The target is an Actinomycetes protein of the haloacid dehalogenase superfamily, subfamily IA, variant 3, whose third motif has DD or ED. Its binding site is largely helical, with some strand and loop, and mixes nonpolar side chains with charged ones.

Target sequence: MPTRALVFDFDGTLADTESAVLRSWRELFREHGVELPMEAWYAVIGTQHTTPAMFALLAEHVPDVDPEALRPRTRARVFELLETLGPREGVRSYLDAAKDLGLALAVASSSSGAWVRPHLDRLGLAGYFDAVLTGDRHRAKPDPDLYLAALDALGTRAEETIAFEDTPHGVTAAKAAGLTCVAVPNAITERLDFGQADVVLPSFTAKPLEALLTRRAAPPAGPGTAAGL

The starting design is a 79-residue minibinder: DYEPDEDDYMMIYYYVLQVFKRLRKEFIEDNGDDDDDDPEFIEELKNIFRDRTKNVFGDEYPLYEGLLDSLFDYFVVNQ

Co-folded model of the target and the binder:
């Protein structure tokens, strides 16, 4: 089946928001004399549960912590860190190539619309996408709901659609929805297990989109060479 | 009514502030007028802001419209 649509995760995939979020939490933990255990971070990355899980973990070490007093600082710090960052390298080239090929484009994110949509505008990426699906109305990854909603919004079939993800939870969601999934890990997620992904790329600059689509669109011919048994 | 949690509110707050400052700066540069109190200037700026935020929030714009407009009006008075 020829590819007709691409669906992108946002956090850590289109932009390195995961590094900013992690740095904000590491700074907060260190202010309280605690090193953030990276295993705890890896357990929640790519889900809606990161903030509650991080405060619960901090409270295990600092019993008097007040999450309501600290949450605005953590969010403000992430925004501050992201102000100088653009899209991940190669992302704009992929989106430009997709537009030139006439592919439908969507974002599917477990994060809220209040997070995703302003960042898409700030990054200059909002105009590429025909649909933006967010966690306000859909179950979080690894549930396939966001990817199924993206297929519905684009009017495309799962076998015609490629997902791009940076986390195993996101790959699980895309595969459960029936999509081909390309994992493009970042410096934080590169050591995680992407065994469910159909393709793992070290970066968006490692392979141009057209080369990726050629692999999908031209499988080896088999039936036309019928060698009898 | 849209009732954001604190994180979403702060994200939208900083977003509106940044858009407001950029639009005001661009409008003054294009027109050479530095009178921030002109009602026609403010109304035109608000229309540009609404058009931008309608595009950004897409089909979800009605959910955010009230908060976006309130924050814009707040920054007109307090900036």
């Amino acid at each position: 089946m020829p590819t007709r649509a691409l669906v992108f995760d946002f956090d850590g995939t289109l932009a390195d928001t995961e590094s900013a979020v992690l740095r904000s939490w590491r700074e907060l933990f260190r202010e309280h004399g605690v090193e953030l255990p990276m295993e705890a971070w890896y357990a929640v990355i790519g889900t809606q549960h990161t903030t509650p899980a991080m405060f619960a973990l901090l409270a295990e070490h600092v019993p008097d912590v007040d999450p309501e007093a600290l949450r605005p600082r953590t969010r403000a710090r992430v925004f501050e860190l992201l102000e100088t960052l653009g899209p991940r390298e190669g992302v704009r080239s992929y989106l430009d190539a997709a537009k030139d090929l006439g592919l439908a484009l969507a974002v599917a994110s477990s994060s809220s619309g209040a997070w995703v949509r302003p960042h898409l505008d700030r990054l200059g990426l909002a105009g590429y996408f025909d649909a933006v699906l967010t966690g306000d109305r859909h179950r979080a990854k690894p549930d396939p709901d966001l990817y199924l909603a993206a297929l519905d919004a684009l009017g495309t079939r799962a076998e015609e659609t490629i997902a791009f993800e940076d986390t195993p939870h996101g790959v699980t969601a895309a595969k459960a929805a029936g999509l081909t999934c390309v994992a493009v890990p970042n410096a934080i997620t590169e050591r995680l297990d992407f065994g469910q992904a159909d393709v793992v790329l070290p970066s968006f600059t490692a392979k141009p989109l057209e080369a990726l689509l050629t692999r999908r669109a031209a499988p080896p011919a088999g039936p036309g060479t019928a060698a009898g048994l | 009514d849209y009732e954001p949690d604190e994180d979403d509110y702060m994200m939208i707050y900083y977003y509106v502030l940044q858009v407001f400052k950029r639009l005001r700066k661009e409008f003054i540069e294009d027109n050479g007028d530095d009178d921030d109190d002109d009602p026609e200037f403010i109304e035109e700026l608000k229309n540009i802001f609404r058009d931008r935020t309608k595009n950004v929030f897409g089909d979800e714009y009605p959910l955010y419209e009230g908060l976006l407009d309130s924050l814009f009006d707040y920054f007109v008075v307090n900036q």

All structures and binding effects described here come from computation, and none has been measured. Each variant is built on and compared with the reference, the best design up to that point.

## Variant 1: E6Q and M11N

In the binder's first helix, Glu6 rests on target Pro72 near the like-charged Glu68, while Met11 contacts target Phe79, Trp115 and His119. What do E6Q and M11N do together?

The variant ranks better and becomes the reference. Gln6 lies against target Arg71, Asn11 meets target Phe79, Ala114 and Trp115, and binder Asp7 gains a hydrogen bond to target Thr51. Less charge repulsion may contribute, but the two substitutions cannot be judged separately.

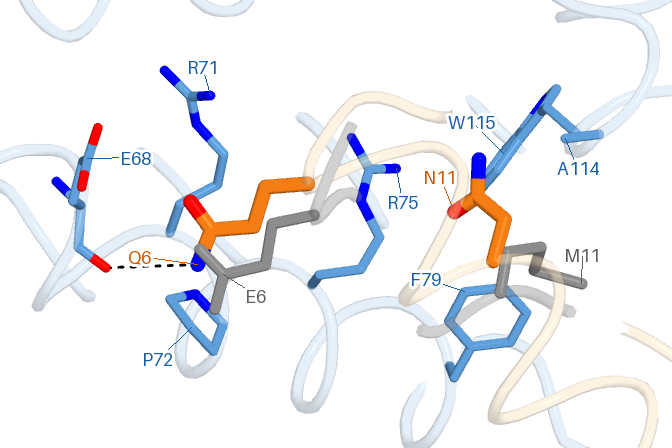
E6Q and M11N, with old side chains gray, new ones orange, and target residues including Glu68, Arg71, Phe79 and Trp115 blue. In every panel, a dashed line is a polar contact in that particular model; some don't hold up in repeat predictions, and the text doesn't count them.

## Variant 2: Y15Q

Binder Tyr15, also in the first helix, lies against target Pro118 and hydrogen-bonds to Asp121. How does Y15Q fare?

It ranks far lower, and the binder cannot be placed reliably. Glutamine can form hydrogen bonds, but probably cannot replace a broad ring against the proline.

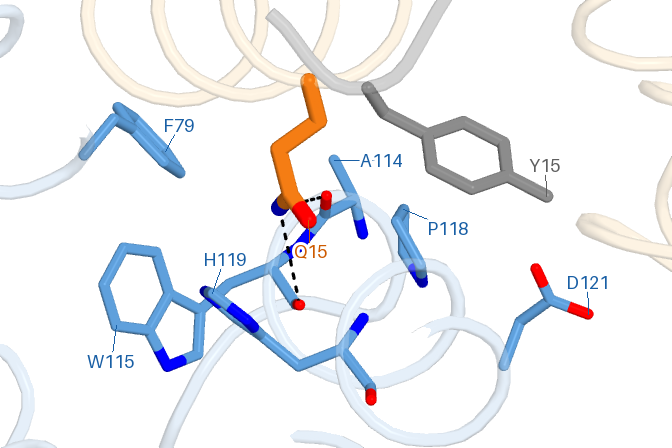
Y15Q beside target Trp115, Pro118 and Asp121.

## Variant 3: E60N

Glu60, in a binder loop, forms salt bridges with target Arg117 and Arg137 and sits near the acidic Asp136. What follows from E60N?

Computed binding goes up, and the substitution is kept. Asn60 hydrogen-bonds to target Arg117 and Thr134, while binder Leu63 and Tyr64 gain contacts with target Asp136. A neutral amide may suit this mix of charges well enough to offset the lost salt bridges, including one from binder Asp59.

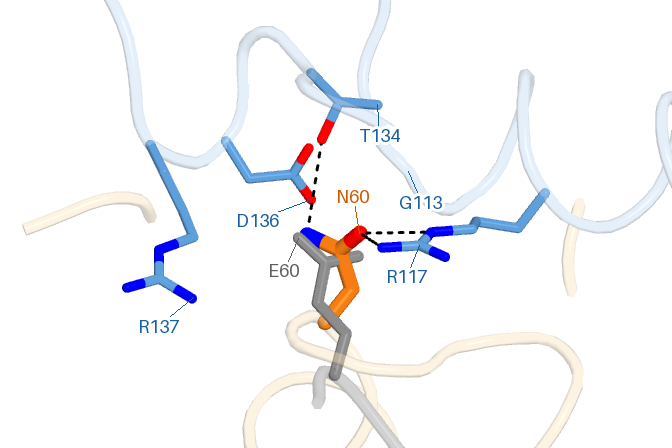
E60N among target Arg117, Thr134, Asp136 and Arg137.

## Variant 4: N11V

Binder Asn11 touches target Phe79, Ala114 and Trp115. What happens when N11V makes it nonpolar?

The design ranks worse, so Asn11 stays. Valine reaches Phe79 and Trp115 but misses Ala114, suggesting that fit matters more here than hydrophobicity.

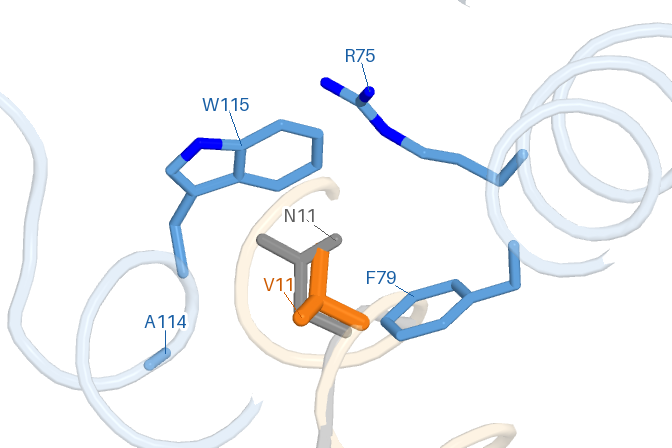
N11V with target Phe79, Ala114 and Trp115.

## Variant 5: Y15K and Q18M

Binder Tyr15 engages target Pro118 and Asp121, while Gln18, one helical turn on, only grazes target Arg122. Where do Y15K and Q18M leave the design?

It ranks much lower, with no dependable binding arrangement, and neither substitution is kept. Losing the ring is a plausible cause, as with Y15Q, though Q18M may also contribute.

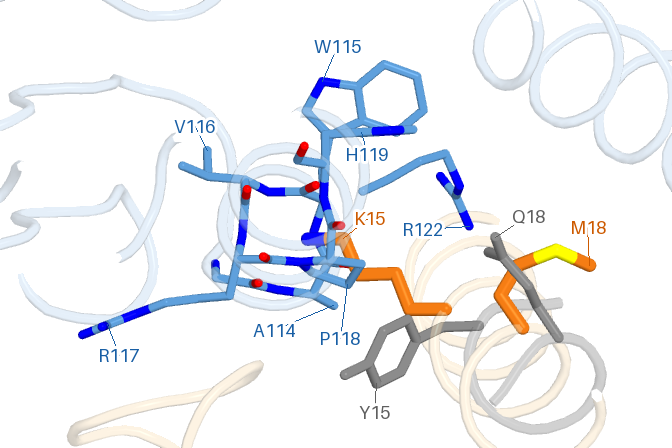
Y15K and Q18M, overlaid on the reference pose, near target Pro118 and Arg122.

## Variant 6: Q18N and F57M

Phe57, in the binder's second helix, presses against target Arg117 and Pro118 and makes a backbone hydrogen bond to Arg117. Binder Gln18 lies at the fringe, by target Arg122. What comes of pairing Q18N with F57M?

Computed binding goes down sharply, and the reference stands. The binder's position is too uncertain to show which substitution does the damage.

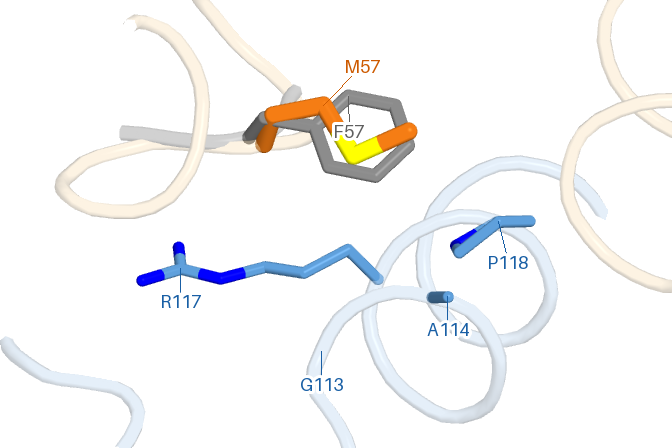
F57M, superimposed on the reference pose, with target Arg117 and Pro118.

## Variant 7: Y15L

Y15L puts a nonpolar, nonaromatic side chain where binder Tyr15 meets target Pro118 and Asp121. How does it compare?

This variant ranks far worse and is dropped. Leu15 touches target Phe79, Trp115, Pro118 and His119, but the Asp121 hydrogen bond disappears, and binder Phe57 no longer leans on target Arg117. Touching more residues apparently does not compensate for tyrosine's shape and hydroxyl group.

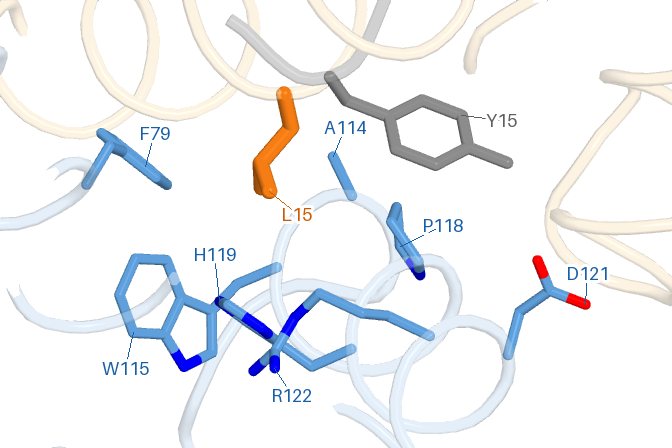
Y15L amid target Phe79, Trp115, Pro118, His119 and Asp121.

## Variant 8: Q6R and N60D

Binder Gln6 contacts target Arg71, and binder Asn60 hydrogen-bonds to target Arg117 and Thr134. What is the effect of charging both with Q6R and N60D?

The pair ranks lower and is not retained. Arg6 forms a salt bridge with target Glu68 but approaches Arg71, while Asp60 bridges to target Arg117 and Arg137 but approaches Asp136. Repulsion at either position may outweigh the new attractions.

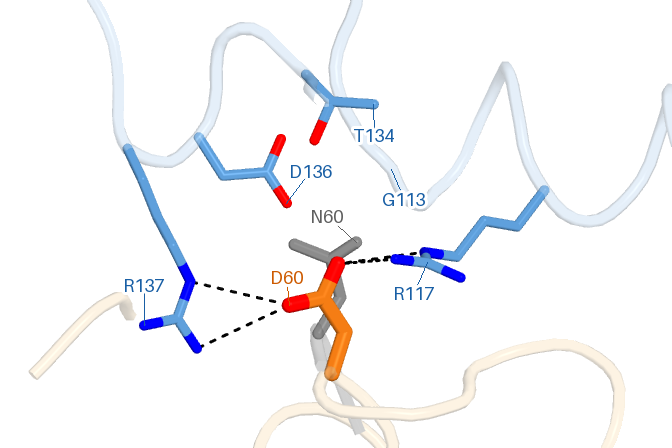
N60D next to target Arg117, Asp136 and Arg137.

## Variant 9: Q18N

Binder Gln18 makes only glancing contact with target Arg122. How does Q18N, one carbon shorter, rank alone?

It ranks far lower, so Gln18 remains. Asn18 has no consistent target partner, and binder Leu63 loses touch with target Asp136. These contacts do not explain so large a drop, though asparagine's weaker preference for helices might contribute. Q18N could therefore account for variant 6 by itself.

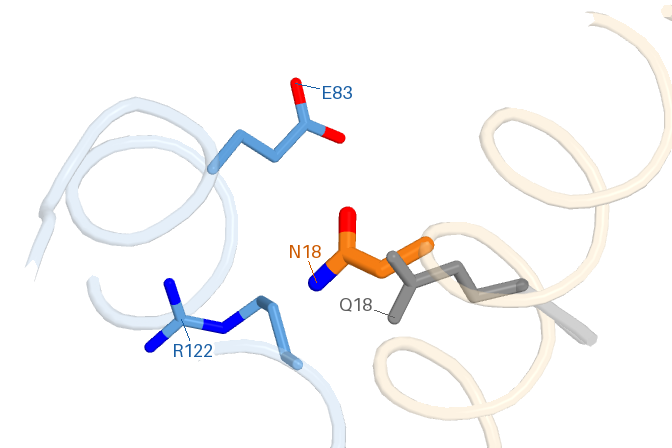
Q18N with target Glu83 and Arg122.

## Variant 10: Y64N

Tyr64, in the binder's third helix, covers target Gly113 and Ala114 and hydrogen-bonds to Asp136. What does Y64N do?

Computed binding goes down steeply, no convincing placement emerges, and Tyr64 is retained. Asparagine is probably too small to cover those residues while also reaching the aspartate.

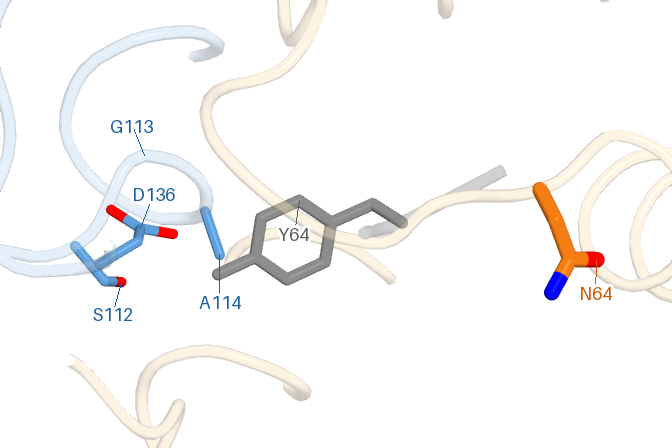
Y64N, set onto the reference pose, beside target Gly113, Ala114 and Asp136.

## Variant 11: L63I

The neighboring binder residue, Leu63, sits against target Asp136. What results when L63I moves its branch point?

The variant ranks higher and takes over as the reference. Ile63 touches both target Asp136 and Arg137, and binder Tyr64 now also rests against Asp136. The altered shape may fit this target loop more closely.

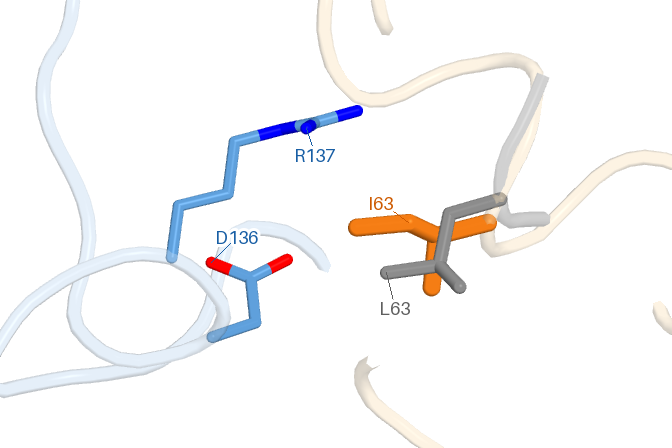
L63I alongside target Asp136 and Arg137.

## Variant 12: V56A and F57A

In the binder's second helix, Val56 contacts target Arg117 and Asp121, and Phe57 contacts target Arg117 and Pro118. How does the design respond to V56A with F57A?

It ranks much worse and lacks a trustworthy docked position, so both substitutions are discarded. The likely cost is lost nonpolar surface around Arg117, though each position's share is unknown.

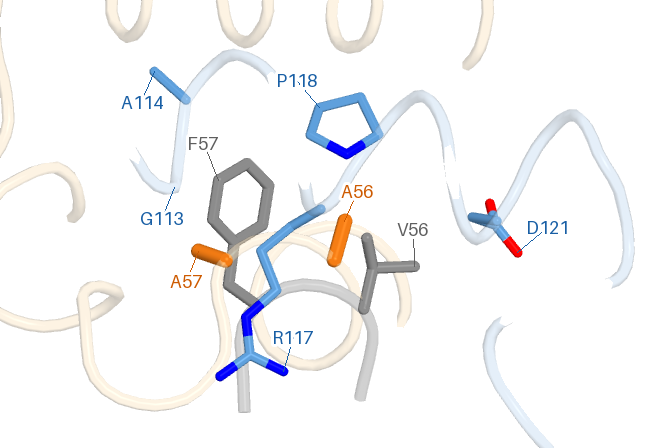
V56A and F57A, overlaid on the reference pose, near target Arg117, Pro118 and Asp121.

## Variant 13: M10R and F57M

Met10, in the binder's first helix, lies along target Pro72 and Arg75, while binder Phe57 meets target Arg117 and Pro118. How do M10R and F57M fare together?

They rank far lower, with the binder's placement unresolved, and the reference holds. Arg10 might repel target Arg75, or methionine might replace the ring poorly, but neither effect is isolated.

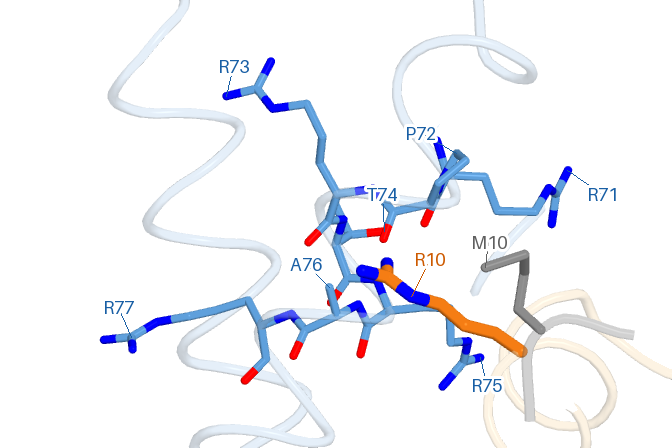
M10R, superimposed on the reference pose, by target Arg71, Pro72 and Arg75.

## Variant 14: Y2K

Tyr2, in the binder's opening loop, touches target Asp136. Where does Y2K rank?

It ranks about the same, and Tyr2 stays. Lys2 keeps the contact and adds hydrogen bonds to the target backbone at Gly135 and Asp136, while binder Asp1 gains a salt bridge with target Arg137. Contacts from a presumably flexible chain end may bring little net benefit.

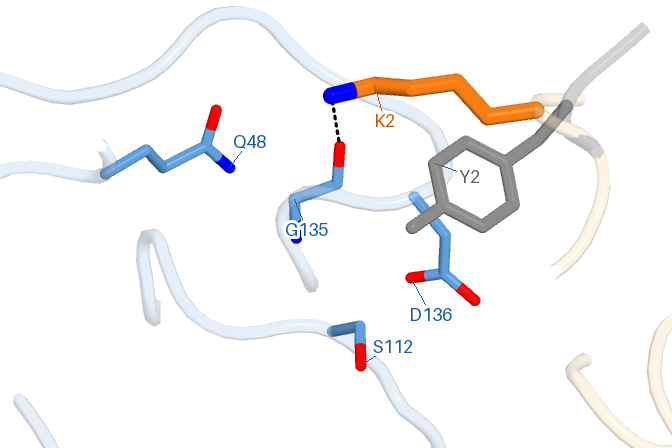
Y2K near target Gly135 and Asp136.

## Variant 15: D7E and D59E

Asp7, in the binder's first helix, hydrogen-bonds to target Thr51 and forms salt bridges with Arg71 and Arg75. Binder loop residue Asp59 makes a backbone hydrogen bond to target Arg137. What happens when D7E and D59E lengthen both?

Computed binding goes down, and both aspartates stay. Glu7 holds Thr51 and Arg75 but loses Arg71, while Glu59 gives up Arg137 and merely brushes target Arg117. Charge is unchanged, so geometry at one or both positions probably matters.

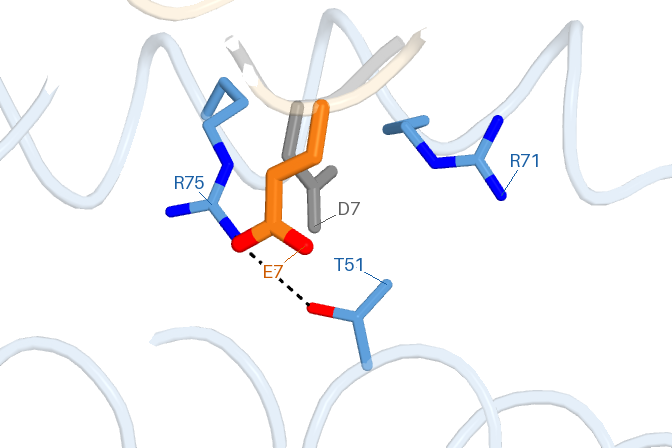
D7E with target Thr51, Arg71 and Arg75.

## Variant 16: Q6A and M10L

Binder Gln6 rests on target Arg71, and binder Met10 on target Pro72 and Arg75. What do Q6A and M10L bring?

The variant ranks better, and both are carried forward. Ala6 still touches Arg71, Leu10 spans Arg71, Pro72 and Arg75, and binder Asn11 gains a hydrogen bond to Arg75. Alanine may steady the helix and leucine may fit more snugly, but their contributions cannot be separated.

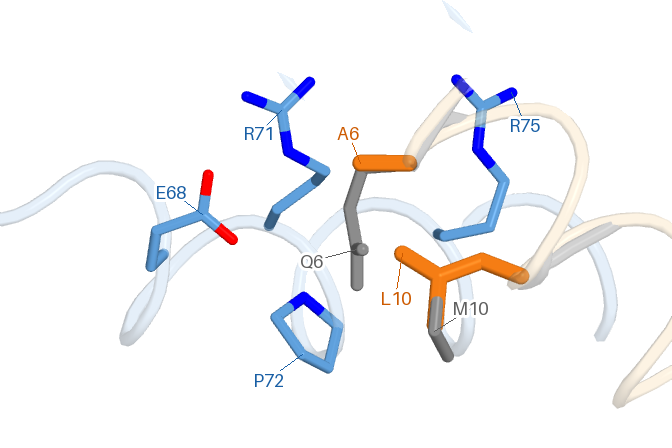
Q6A and M10L beside target Arg71, Pro72 and Arg75.

## What the predictions favor

Variant 16 is the best design overall, carrying E6A, M10L, M11N, E60N and L63I relative to the start. It ranks far higher than the starting design, and its interface is predicted with confidence.

Final sequence: DYEPDADDYLNIYYYVLQVFKRLRKEFIEDNGDDDDDDPEFIEELKNIFRDRTKNVFGDNYPIYEGLLDSLFDYFVVNQ

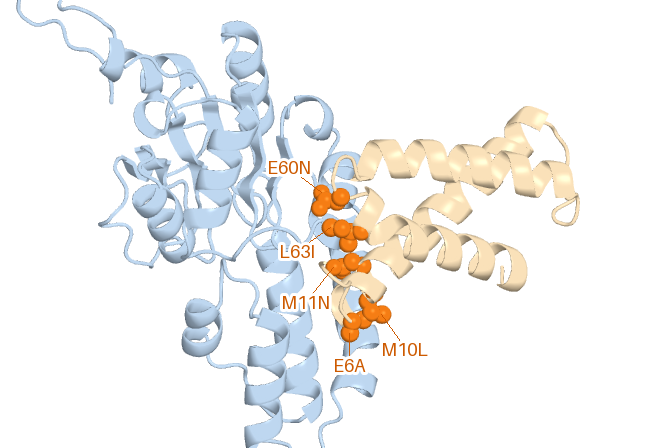
The whole final complex, with the target pale blue, the binder pale orange and side chains that differ from the start as orange spheres.

The predictions favor tyrosine at binder position 15, against target Pro118, and at position 64, over target Gly113 and Ala114. Tyr15's hydrogen bond to target Asp121 is absent from the final model, which hints that its ring is the more important feature. Nonpolar bulk at binder Val56 and Phe57 also appears valuable around target Arg117, although neither is tested alone.

Facing target Arg71 and Arg75, the preferred binder combination is a small Ala6, a short acidic Asp7 and a nonpolar Leu10. Asparagine outranks valine at binder position 11, beside target Phe79 and Trp115. Near target Asp136, the models prefer a neutral, hydrogen-bonding Asn60 and a branched Ile63 on the binder.

The predictions argue against removing the aromatic rings at binder positions 15, 57 and 64, and against shortening binder Gln18 to asparagine, despite its scant contact. They also disfavor designs that gain salt bridges by placing a charge beside a like charge on the target.